The target is the IIA component of an Enterococcus fructose-subfamily PTS system, or possibly one domain of it.

Target sequence: MITEEYIFVDSLLKNKAEALSFLAKESKRQGDATNVSEVEAAFILREEQGSTGMMDGFAIPHAKSSVIRRPFISVIKLREAIDWDSLDGQKIHTIIAMFIPENEAGTTHLTILSQVARMLMKEEFKKAIQAATSKTAVLQAMNQYLEGN

Starting nanobody, numbered sequentially along the chain: DVQLVESGGGLVQAGGSLRVSCAASGRLSSNIIMGWFRQAPGKEREFVAAIDWSGGNTYYADSVKGRFTISRDSAKNTVYLQMNSLKPEDTAVYYCAALEITGDDGDSSFGLTTYWGQGTQVTVSS

The predicted pose of the binder on its target:
């Protein structure tokens, strides 16, 4: 579901549009999506239904598209926080992005989003991610809390 | 389409207790997290507590752990926040929130949708 190849630390992305574009480009570059523009459009379409900015500096953008080959998660820790119109008004320092194939949206989508949303309610997870400075540390925190408990 | 109505706010002395309620109406999916945020004057809105509707798991901000208890009544589609040992710094507007996760069934927005109540004022006097 998540690997170090999709974890980016100390990233310089200046706004939401850049972050979504970067995510779309990475999905194609790593062979998990077949079309950058379609993935980017899927992220934008979802944001237009309501901001994915959550709380305490976290955003959870998600994209559903037929050009996404498998479900996966990407994490970006930003060097400088950016605006994302979040629930609590805070700027975003950590992005947890979810990529969902069109034909799995009913089952896989519910599982992934449910796990990530619940994870963001746990103070210990948020502290662990904020303290993590390496891809390995981010991956360990994500795996610890994504196991459904 | 979910509507949230809070009630139970008011004025209470420091050290006292207060219970706020949030009734949900409309069509609910099976995968929903309900909870509370609060916003004090001049401060950012902050997370307080949440509960999984189906599983009953609860989550608390560190600032309220041990003092606040969130619970639900599934028959009434209502979430309660019991606030004990109240401090002046708990003074805020308390907003009910629902995080609904929907699939691509054609009737709902894809993904995670957030609903907000109008808020209820809690004032803790010293």
């Amino acid at each position: 579901m998540i690997t170090e190849e999709y974890i980016f630390v100390d990233s310089l992305l200046k706004n939401k549009a850049e972050a979504l574009s970067f995510l779309a480009k990475e999905s194609k570059r790593q062979g998990d999506a077949t079309n950058v523009s379609e993935v980017e459009a899927a992220f934008i379409l979802r944001e237009e239904q309501g901001s994915t900015g959550m709380m305490d500096g976290f955003a959870i953008p998600h994209a559903k598209s037929s050009v996404i080959r498998r479900p996966f998660i990407s994490v970006i820790k930003l060097r400088e926080a950016i605006d994302w119109d979040s629930l609590d008004g805070q700027k975003i320092h950590t992005i947890i992005a979810m990529f969902i194939p069109e034909n799995e949206a009913g089952t896989t989508h519910l599982t992934i989003l449910s796990q990530v949303a619940r994870m963001l309610m746990k103070e210990e997870f948020k502290k662990a991610i904020q303290a993590a400075t390496s891809k390995t540390a981010v991956l360990q925190a994500m795996n610890q809390y994504l196991e459904g408990n | 389409d979910v509507q949230l109505v809070e009630s139970g706010g008011g004025l209470v002395q420091a050290g006292g207790s207060l219970r706020v309620s949030c009734a949900a109406s409309g069509r609910l999916s099976s995968n929903i997290i309900m909870g509370w945020f609060r916003q004090a004057p001049g401060k950012e809105r902050e997370f307080v507590a949440a509960i999984d509707w189906s599983g009953g798991n609860t989550y608390y901000a560190d600032s309220v752990k041990g003092r606040f208890t969130i619970s639900r009544d599934s028959a009434k589609n209502t979430v309660y926040l019991q606030m004990n040992s109240l401090k002046p710094e708990d003074t805020a507007v308390y907003y009910c929130a629902a995080l609904e996760i929907t699939g691509d069934d054609g009737d709902s927005s894809f993904g995670l949708t957030t609903y907000w109540g109008q808020g209820t004022q809690v004032t803790v006097s010293s």

Every structure and every effect on binding described here comes from computer prediction, not measurement.

Step 1 changes the binder's serine 54 to isoleucine in CDR2 and threonine 114 to valine in CDR3. Predicted affinity is higher, and this design becomes the incumbent. Position 54 makes no steady contact in either form, while Val114 rests against the target's Leu87 as threonine did. Trading a hydroxyl for a methyl may suit that nonpolar neighbour, but the two substitutions are not tested separately.

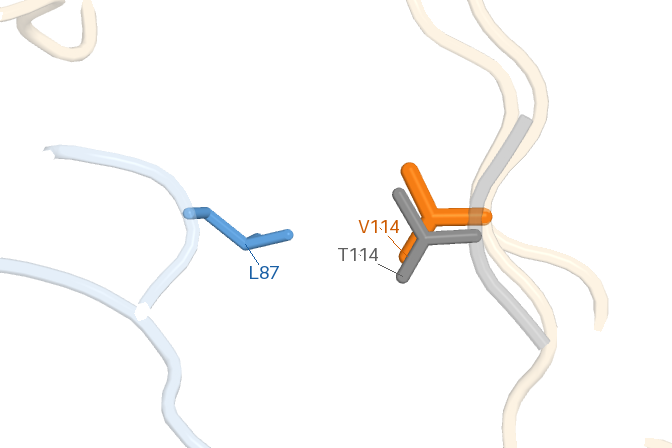
Threonine 114 to valine beside the target's Leu87, with the old side chain gray, the new one orange and target residues blue. In every panel, a dashed line is a polar contact in that particular model; a bond that most other predictions lack is treated as absent in the text.

Step 2 takes threonine 102 to alanine and serine 108 to asparagine, both in CDR3. Predicted binding is essentially unchanged, so the incumbent stays. Either residue at 102 only grazes the target's His109 and Leu110. Position 108 hydrogen-bonds to the target's Gln49 through the backbone, which plausibly explains why its side chain can be exchanged.

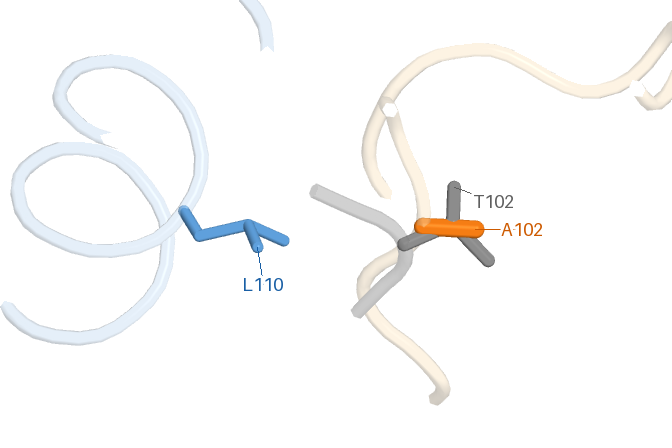
Threonine 102 to alanine, with the target's Leu110.

In step 3, CDR3 receives leucine 99 to tryptophan, aspartate 105 to serine and glycine 106 to aspartate. The set is predicted to be harmless but no advance, and is not kept. Trp99 packs against the target's Met121, which leucine only brushed, while positions 105 and 106 make little or no contact. The binder's Asn31 loses its hydrogen bond to the target's Arg118, so gains and losses may cancel.

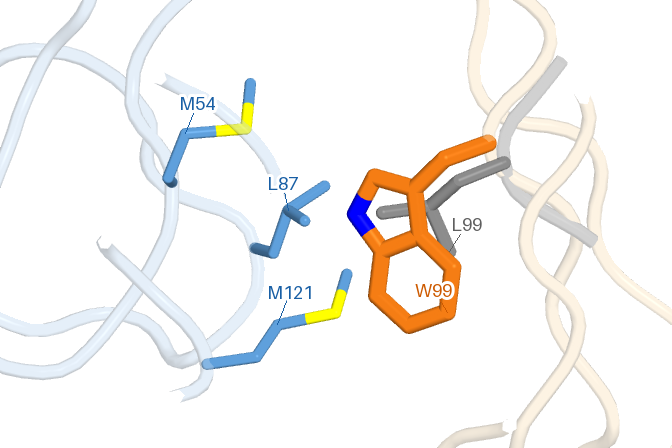
Leucine 99 to tryptophan, with the target's Met54, Leu87 and Met121.

Step 4 combines isoleucine 33 to proline in CDR1 with glycine 103 to valine in CDR3. Predicted binding is sharply reduced, and the pair is dropped. Ile33 had packed on the target's Arg118, and Gly103 lay lightly against its His109 and Leu110. The variant cannot be placed reliably on the target. Proline could distort the backbone, or valine could crowd a spot that suits glycine.

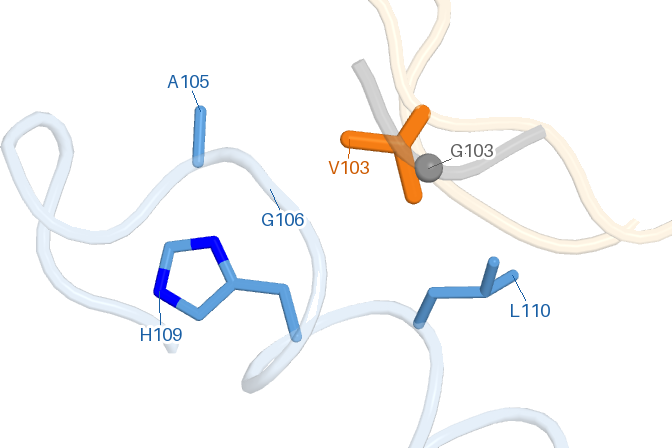
Glycine 103 to valine, with the target's Ala105, Gly106, His109 and Leu110.

Step 5 changes aspartate 107 to glutamate and glycine 111 to asparagine in CDR3. Predicted affinity is about the same, and the incumbent stands. Position 107 stays clear of the target. Asn111 adds a hydrogen bond to the target's Arg46, but the neighbouring binder residue Leu112 leaves the target's Met54, suggesting a rearrangement with no net benefit.

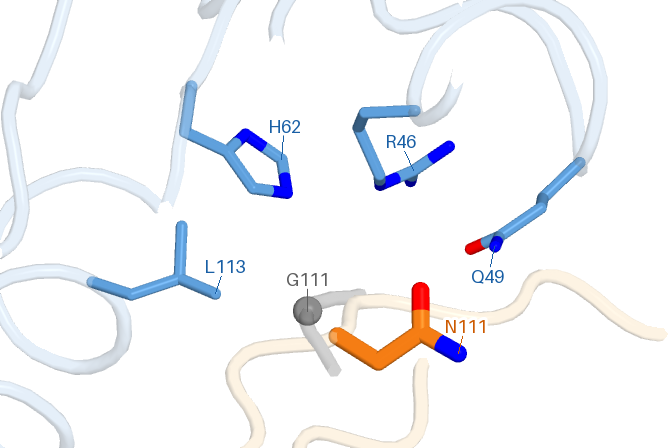
Glycine 111 to asparagine, with the target's Arg46, Gln49, His62 and Leu113.

Step 6 substitutes two more CDR3 residues, phenylalanine 110 to aspartate and leucine 112 to phenylalanine. The modelled interface deteriorates, and neither is kept. Phe110 had packed among the target's His62, Ala63, Lys64 and His109. Aspartate forms a salt bridge with that lysine and a hydrogen bond with His109, while Phe112 moves onto the target's Ile60, Leu113 and Ala117. The new polar contacts may not repay the cost of removing a ring and partly burying a charge.

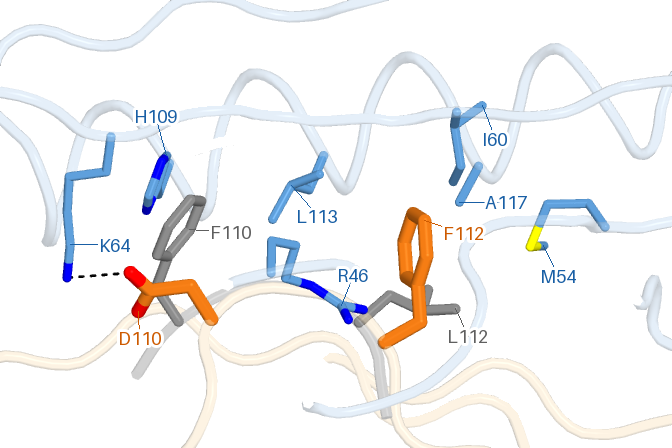
Phenylalanine 110 to aspartate and leucine 112 to phenylalanine, with target residues including Arg46, Ile60, Lys64 and His109.

Step 7 pairs leucine 99 to serine with serine 108 to asparagine. This is predicted to be very harmful and is discarded. No dependable binding arrangement emerges. Since Asn108 was tolerated in step 2, suspicion falls on Ser99. Leucine only skimmed the target's Met54 and Met121, but its nonpolar bulk, which tryptophan also supplies, may support the CDR3 loop.

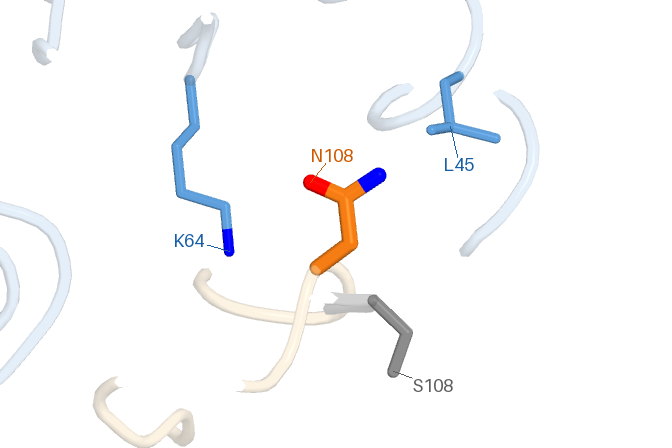
Serine 108 to asparagine, with the target's Leu45 and Lys64.

Step 8 changes leucine 28 to isoleucine in CDR1 and phenylalanine 110 to glycine. Predicted affinity is lower, so the incumbent remains. Position 28 has no steady contact either way, whereas Gly110 gives up the ring's packing and only brushes the target's Gln49, His62 and His109. As in step 6, the missing ring is the likelier cause.

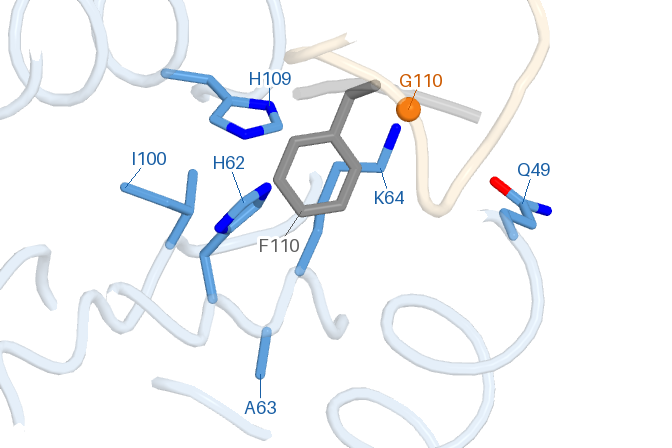
Phenylalanine 110 to glycine, with target residues including His62, Ala63, Lys64 and His109.

Step 9 brings together isoleucine 33 to lysine, isoleucine 101 to alanine in CDR3 and glycine 103 to aspartate. The combination is predicted to impair binding severely and is dropped. There is no reliable complex to inspect. Lysine would put a positive charge near the target's Arg118, alanine would shorten a side chain that packed on its Leu113 and Ser114, and aspartate would bring charge toward its Leu110. Any of these could be responsible.

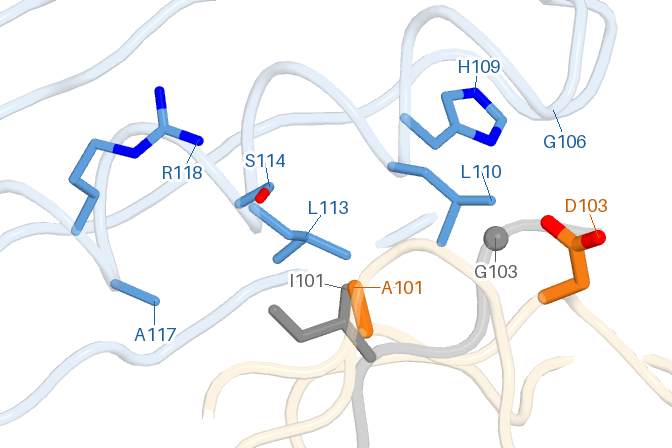
Isoleucine 101 to alanine and glycine 103 to aspartate, with target residues including Leu110, Leu113, Ser114 and Arg118.

Step 10 tries aspartate 107 to arginine with leucine 112 to phenylalanine. Predicted binding is about unchanged, and neither is carried forward. Position 107 remains out of contact despite the charge reversal. Phe112 keeps the backbone hydrogen bond to the target's Arg46 and spreads from its Met54 onto Thr52, Ile60, His62 and Leu113, without evident gain. This tolerance further implicates Asp110 in step 6.

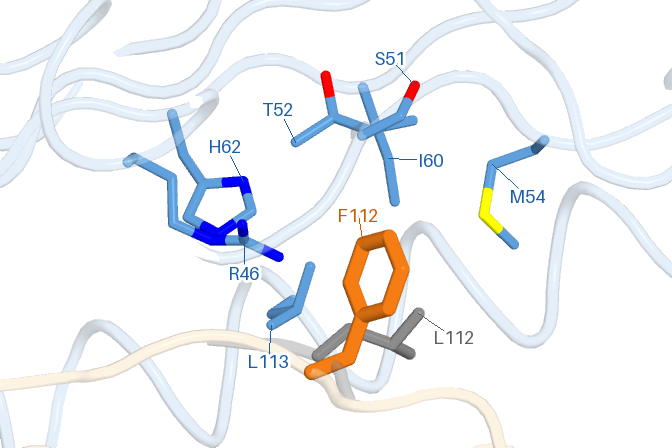
Leucine 112 to phenylalanine, with target residues including Arg46, Met54, Ile60, His62 and Leu113.

In step 11, the substitutions are isoleucine 101 to histidine and phenylalanine 110 to methionine. The modelled interface deteriorates greatly, and the incumbent holds. His101 packs on the target's Leu110 instead of its Leu113 and Ser114. Met110 retains the target's Lys64 and reaches its Ile100 and Leu110, but leaves both histidines. Nonpolar character alone may be insufficient at 110, although His101 could account for much of the loss.

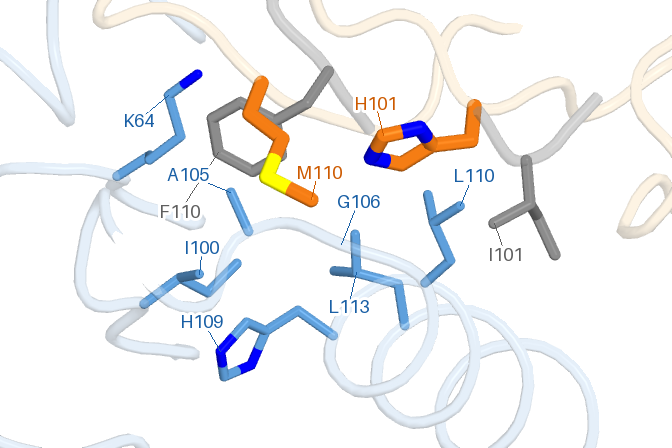
Isoleucine 101 to histidine and phenylalanine 110 to methionine, with target residues including Lys64, Ile100, Leu110 and Leu113.

Step 12 changes leucine 99 to tryptophan, glutamate 100 to asparagine and threonine 113 to phenylalanine, all in CDR3. Predicted binding is improved, and all three enter the incumbent. Trp99 again packs on the target's Met121, and Asn100 makes no steady contact. Where threonine had no partner, Phe113 lies against the target's Arg46 and Gln49, whose flat end groups suit an aromatic ring. The binder's Phe110 and Leu112 also gain packing, though CDR1 loses contacts. Trp99 brought no gain in step 3, so Phe113 is a plausible contributor, but it is not isolated.

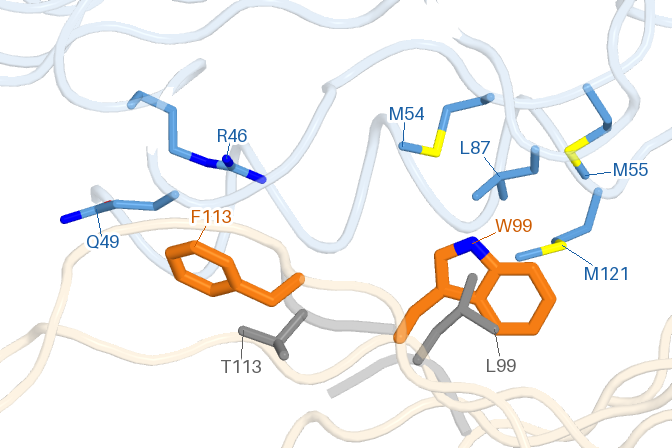
Leucine 99 to tryptophan and threonine 113 to phenylalanine, with target residues including Arg46, Gln49, Met55 and Met121.

Step 13 makes a single substitution, threonine 102 to glutamate. It is predicted to be helpful and joins the incumbent. Threonine grazed the target's Leu110, glutamate has no steady partner, and the binder's Ile33 gains packing on the target's Ala117. These contacts do not clearly explain the improvement.

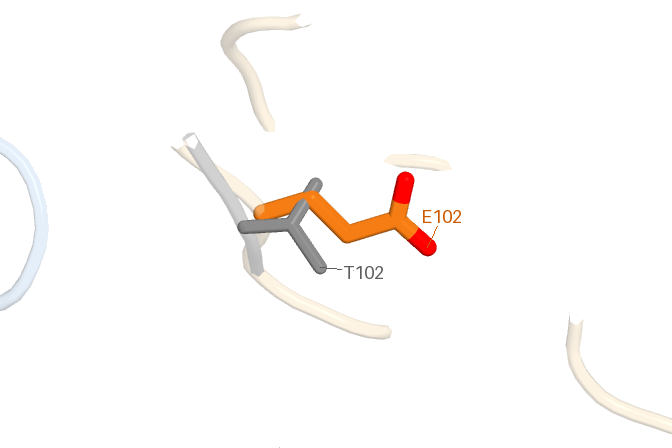
Threonine 102 to glutamate, with no target residue close enough to be drawn.

Step 14 introduces isoleucine 101 to tyrosine, leucine 112 to tryptophan and phenylalanine 113 to aspartate. Predicted affinity is much lower, and the set is rejected. Tyr101 shifts from the target's Leu113 and Ser114 toward its His109, and Trp112 loses the backbone hydrogen bond to its His62. Asp113 makes no steady contact, even though the ring it replaces lay on the target's positively charged Arg46. With so much disturbed, the blame cannot be divided.

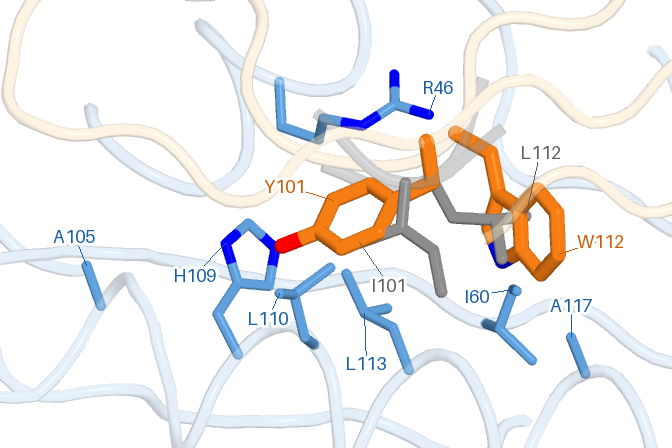
Isoleucine 101 to tyrosine and leucine 112 to tryptophan, with target residues including Arg46, His109, Leu110 and Ala117.

Step 15 changes leucine 28 to threonine and, in CDR2, glycine 55 to aspartate. The modelled interface improves, giving a new incumbent. Position 28 still has no steady partner. Asp55 forms a salt bridge with the target's Arg118 where glycine made no contact, and the binder's Asp52 and Ile54 also engage that arginine. Surrounding it with complementary charge and packing probably outweighs the framework contacts lost at the binder's Phe47 and Asp62, though Thr28 may contribute.

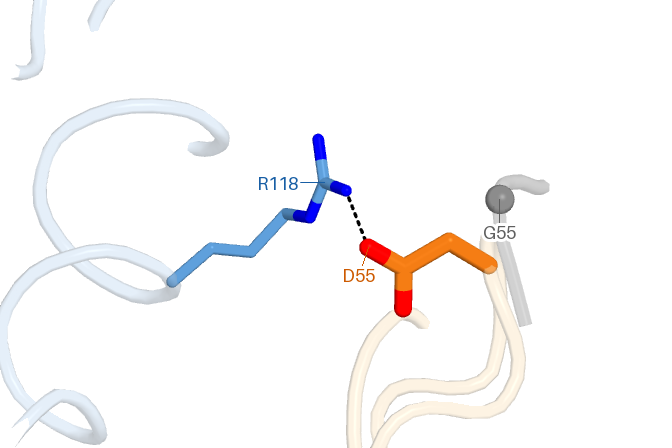
Glycine 55 to aspartate, with the target's Arg118.

Step 16 applies isoleucine 101 to leucine, glycine 111 to aspartate and leucine 112 to isoleucine. Together they are predicted to impair binding greatly, and none is kept. Leu101 leaves the target's Leu110 and Leu113, Asp111 makes only glancing contacts, and Ile112 loses the backbone bond to the target's His62 and the packing on its Ile60 and Ala117. The binder shifts, pulling its Ile54 and Asp55 off the target's Arg118. Side-chain branching may matter here, but so may the loss of glycine.

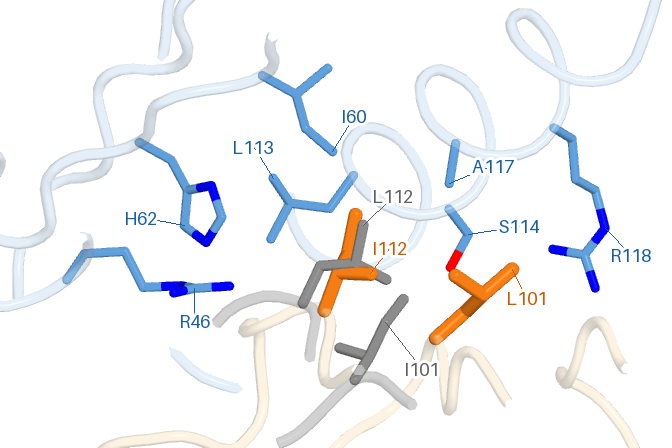
Isoleucine 101 to leucine and leucine 112 to isoleucine, with target residues including Ile60, His62, Leu113 and Ala117.

Step 17 tests glycine 111 to asparagine alone. Predicted binding is greatly reduced, and the incumbent is retained. Asn111 packs on the target's Arg46 and hydrogen-bonds to its Gln49, but the binder's Ile54 and Asp55 again lose the target's Arg118, and the binder's Arg45 loses its bond to the backbone of the target's Leu87. The same substitution was tolerated in step 5, so its cost appears to depend on context, perhaps because the later interface leaves less room for adjustment.

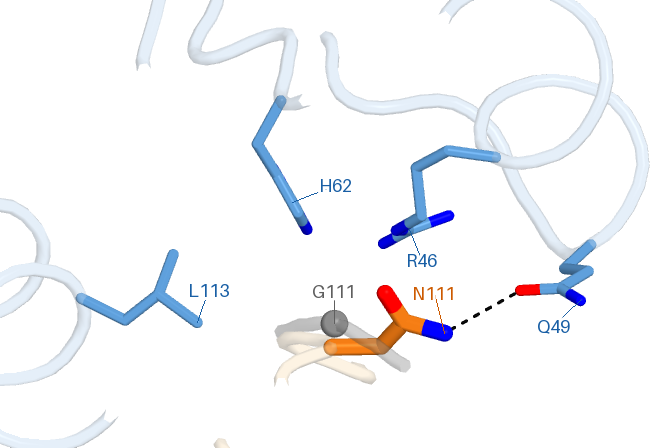
Glycine 111 to asparagine, with the target's Arg46, Gln49, His62 and Leu113.

The best design is the one from step 15, carrying Thr28, Ile54, Asp55, Trp99, Asn100, Glu102, Phe113 and Val114. Its predicted affinity is far higher than that of the start, and its interface is modelled with confidence.

Final sequence: DVQLVESGGGLVQAGGSLRVSCAASGRTSSNIIMGWFRQAPGKEREFVAAIDWIDGNTYYADSVKGRFTISRDSAKNTVYLQMNSLKPEDTAVYYCAAWNIEGDDGDSSFGLFVYWGQGTQVTVSS

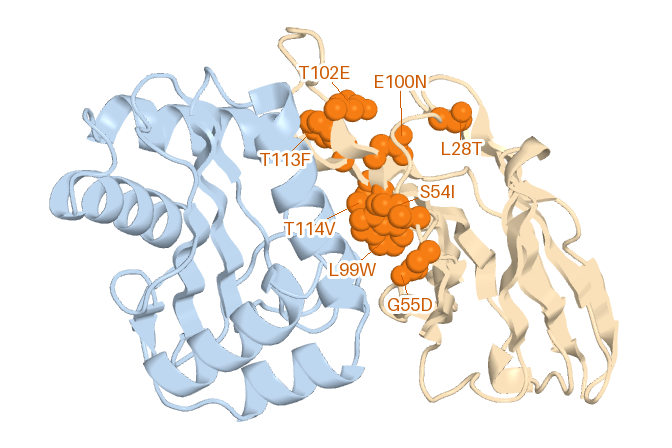
The final complex, with the target pale blue, the binder pale orange and side chains that differ from the start as orange spheres.

The predictions favor a binder that meets this target with nonpolar CDR3 side chains. Phenylalanine suits binder position 110, among the target's His62, Lys64, Ile100, His109 and Leu113. Isoleucine suits 101, against the target's Leu110, Leu113 and Ser114, although its replacements were never tested alone. Position 112 favors leucine, with backbone bonds to the target's Arg46 and His62, and tolerates phenylalanine. An aromatic ring at 113 covers the target's Arg46 and Gln49. A large nonpolar residue at 99 reaches the target's Met55, Leu87 and Met121, with the binder's Phe37, Phe47, Val114 and Trp116 sharing that patch.

Charge is favored around the target's Arg118, which takes aspartates at binder positions 52 and 55 and isoleucines at 33 and 54. Glutamate is preferred at 102 for unclear reasons, while 28 and 107 appear permissive. The predictions argue against shrinking 99 or 110, against giving up Ile33 and Gly103 together, and against adding a side chain at 111 in the final design. They also discourage trading ring packing for charge, or gaining a local hydrogen bond at the expense of the grip on the target's Arg118.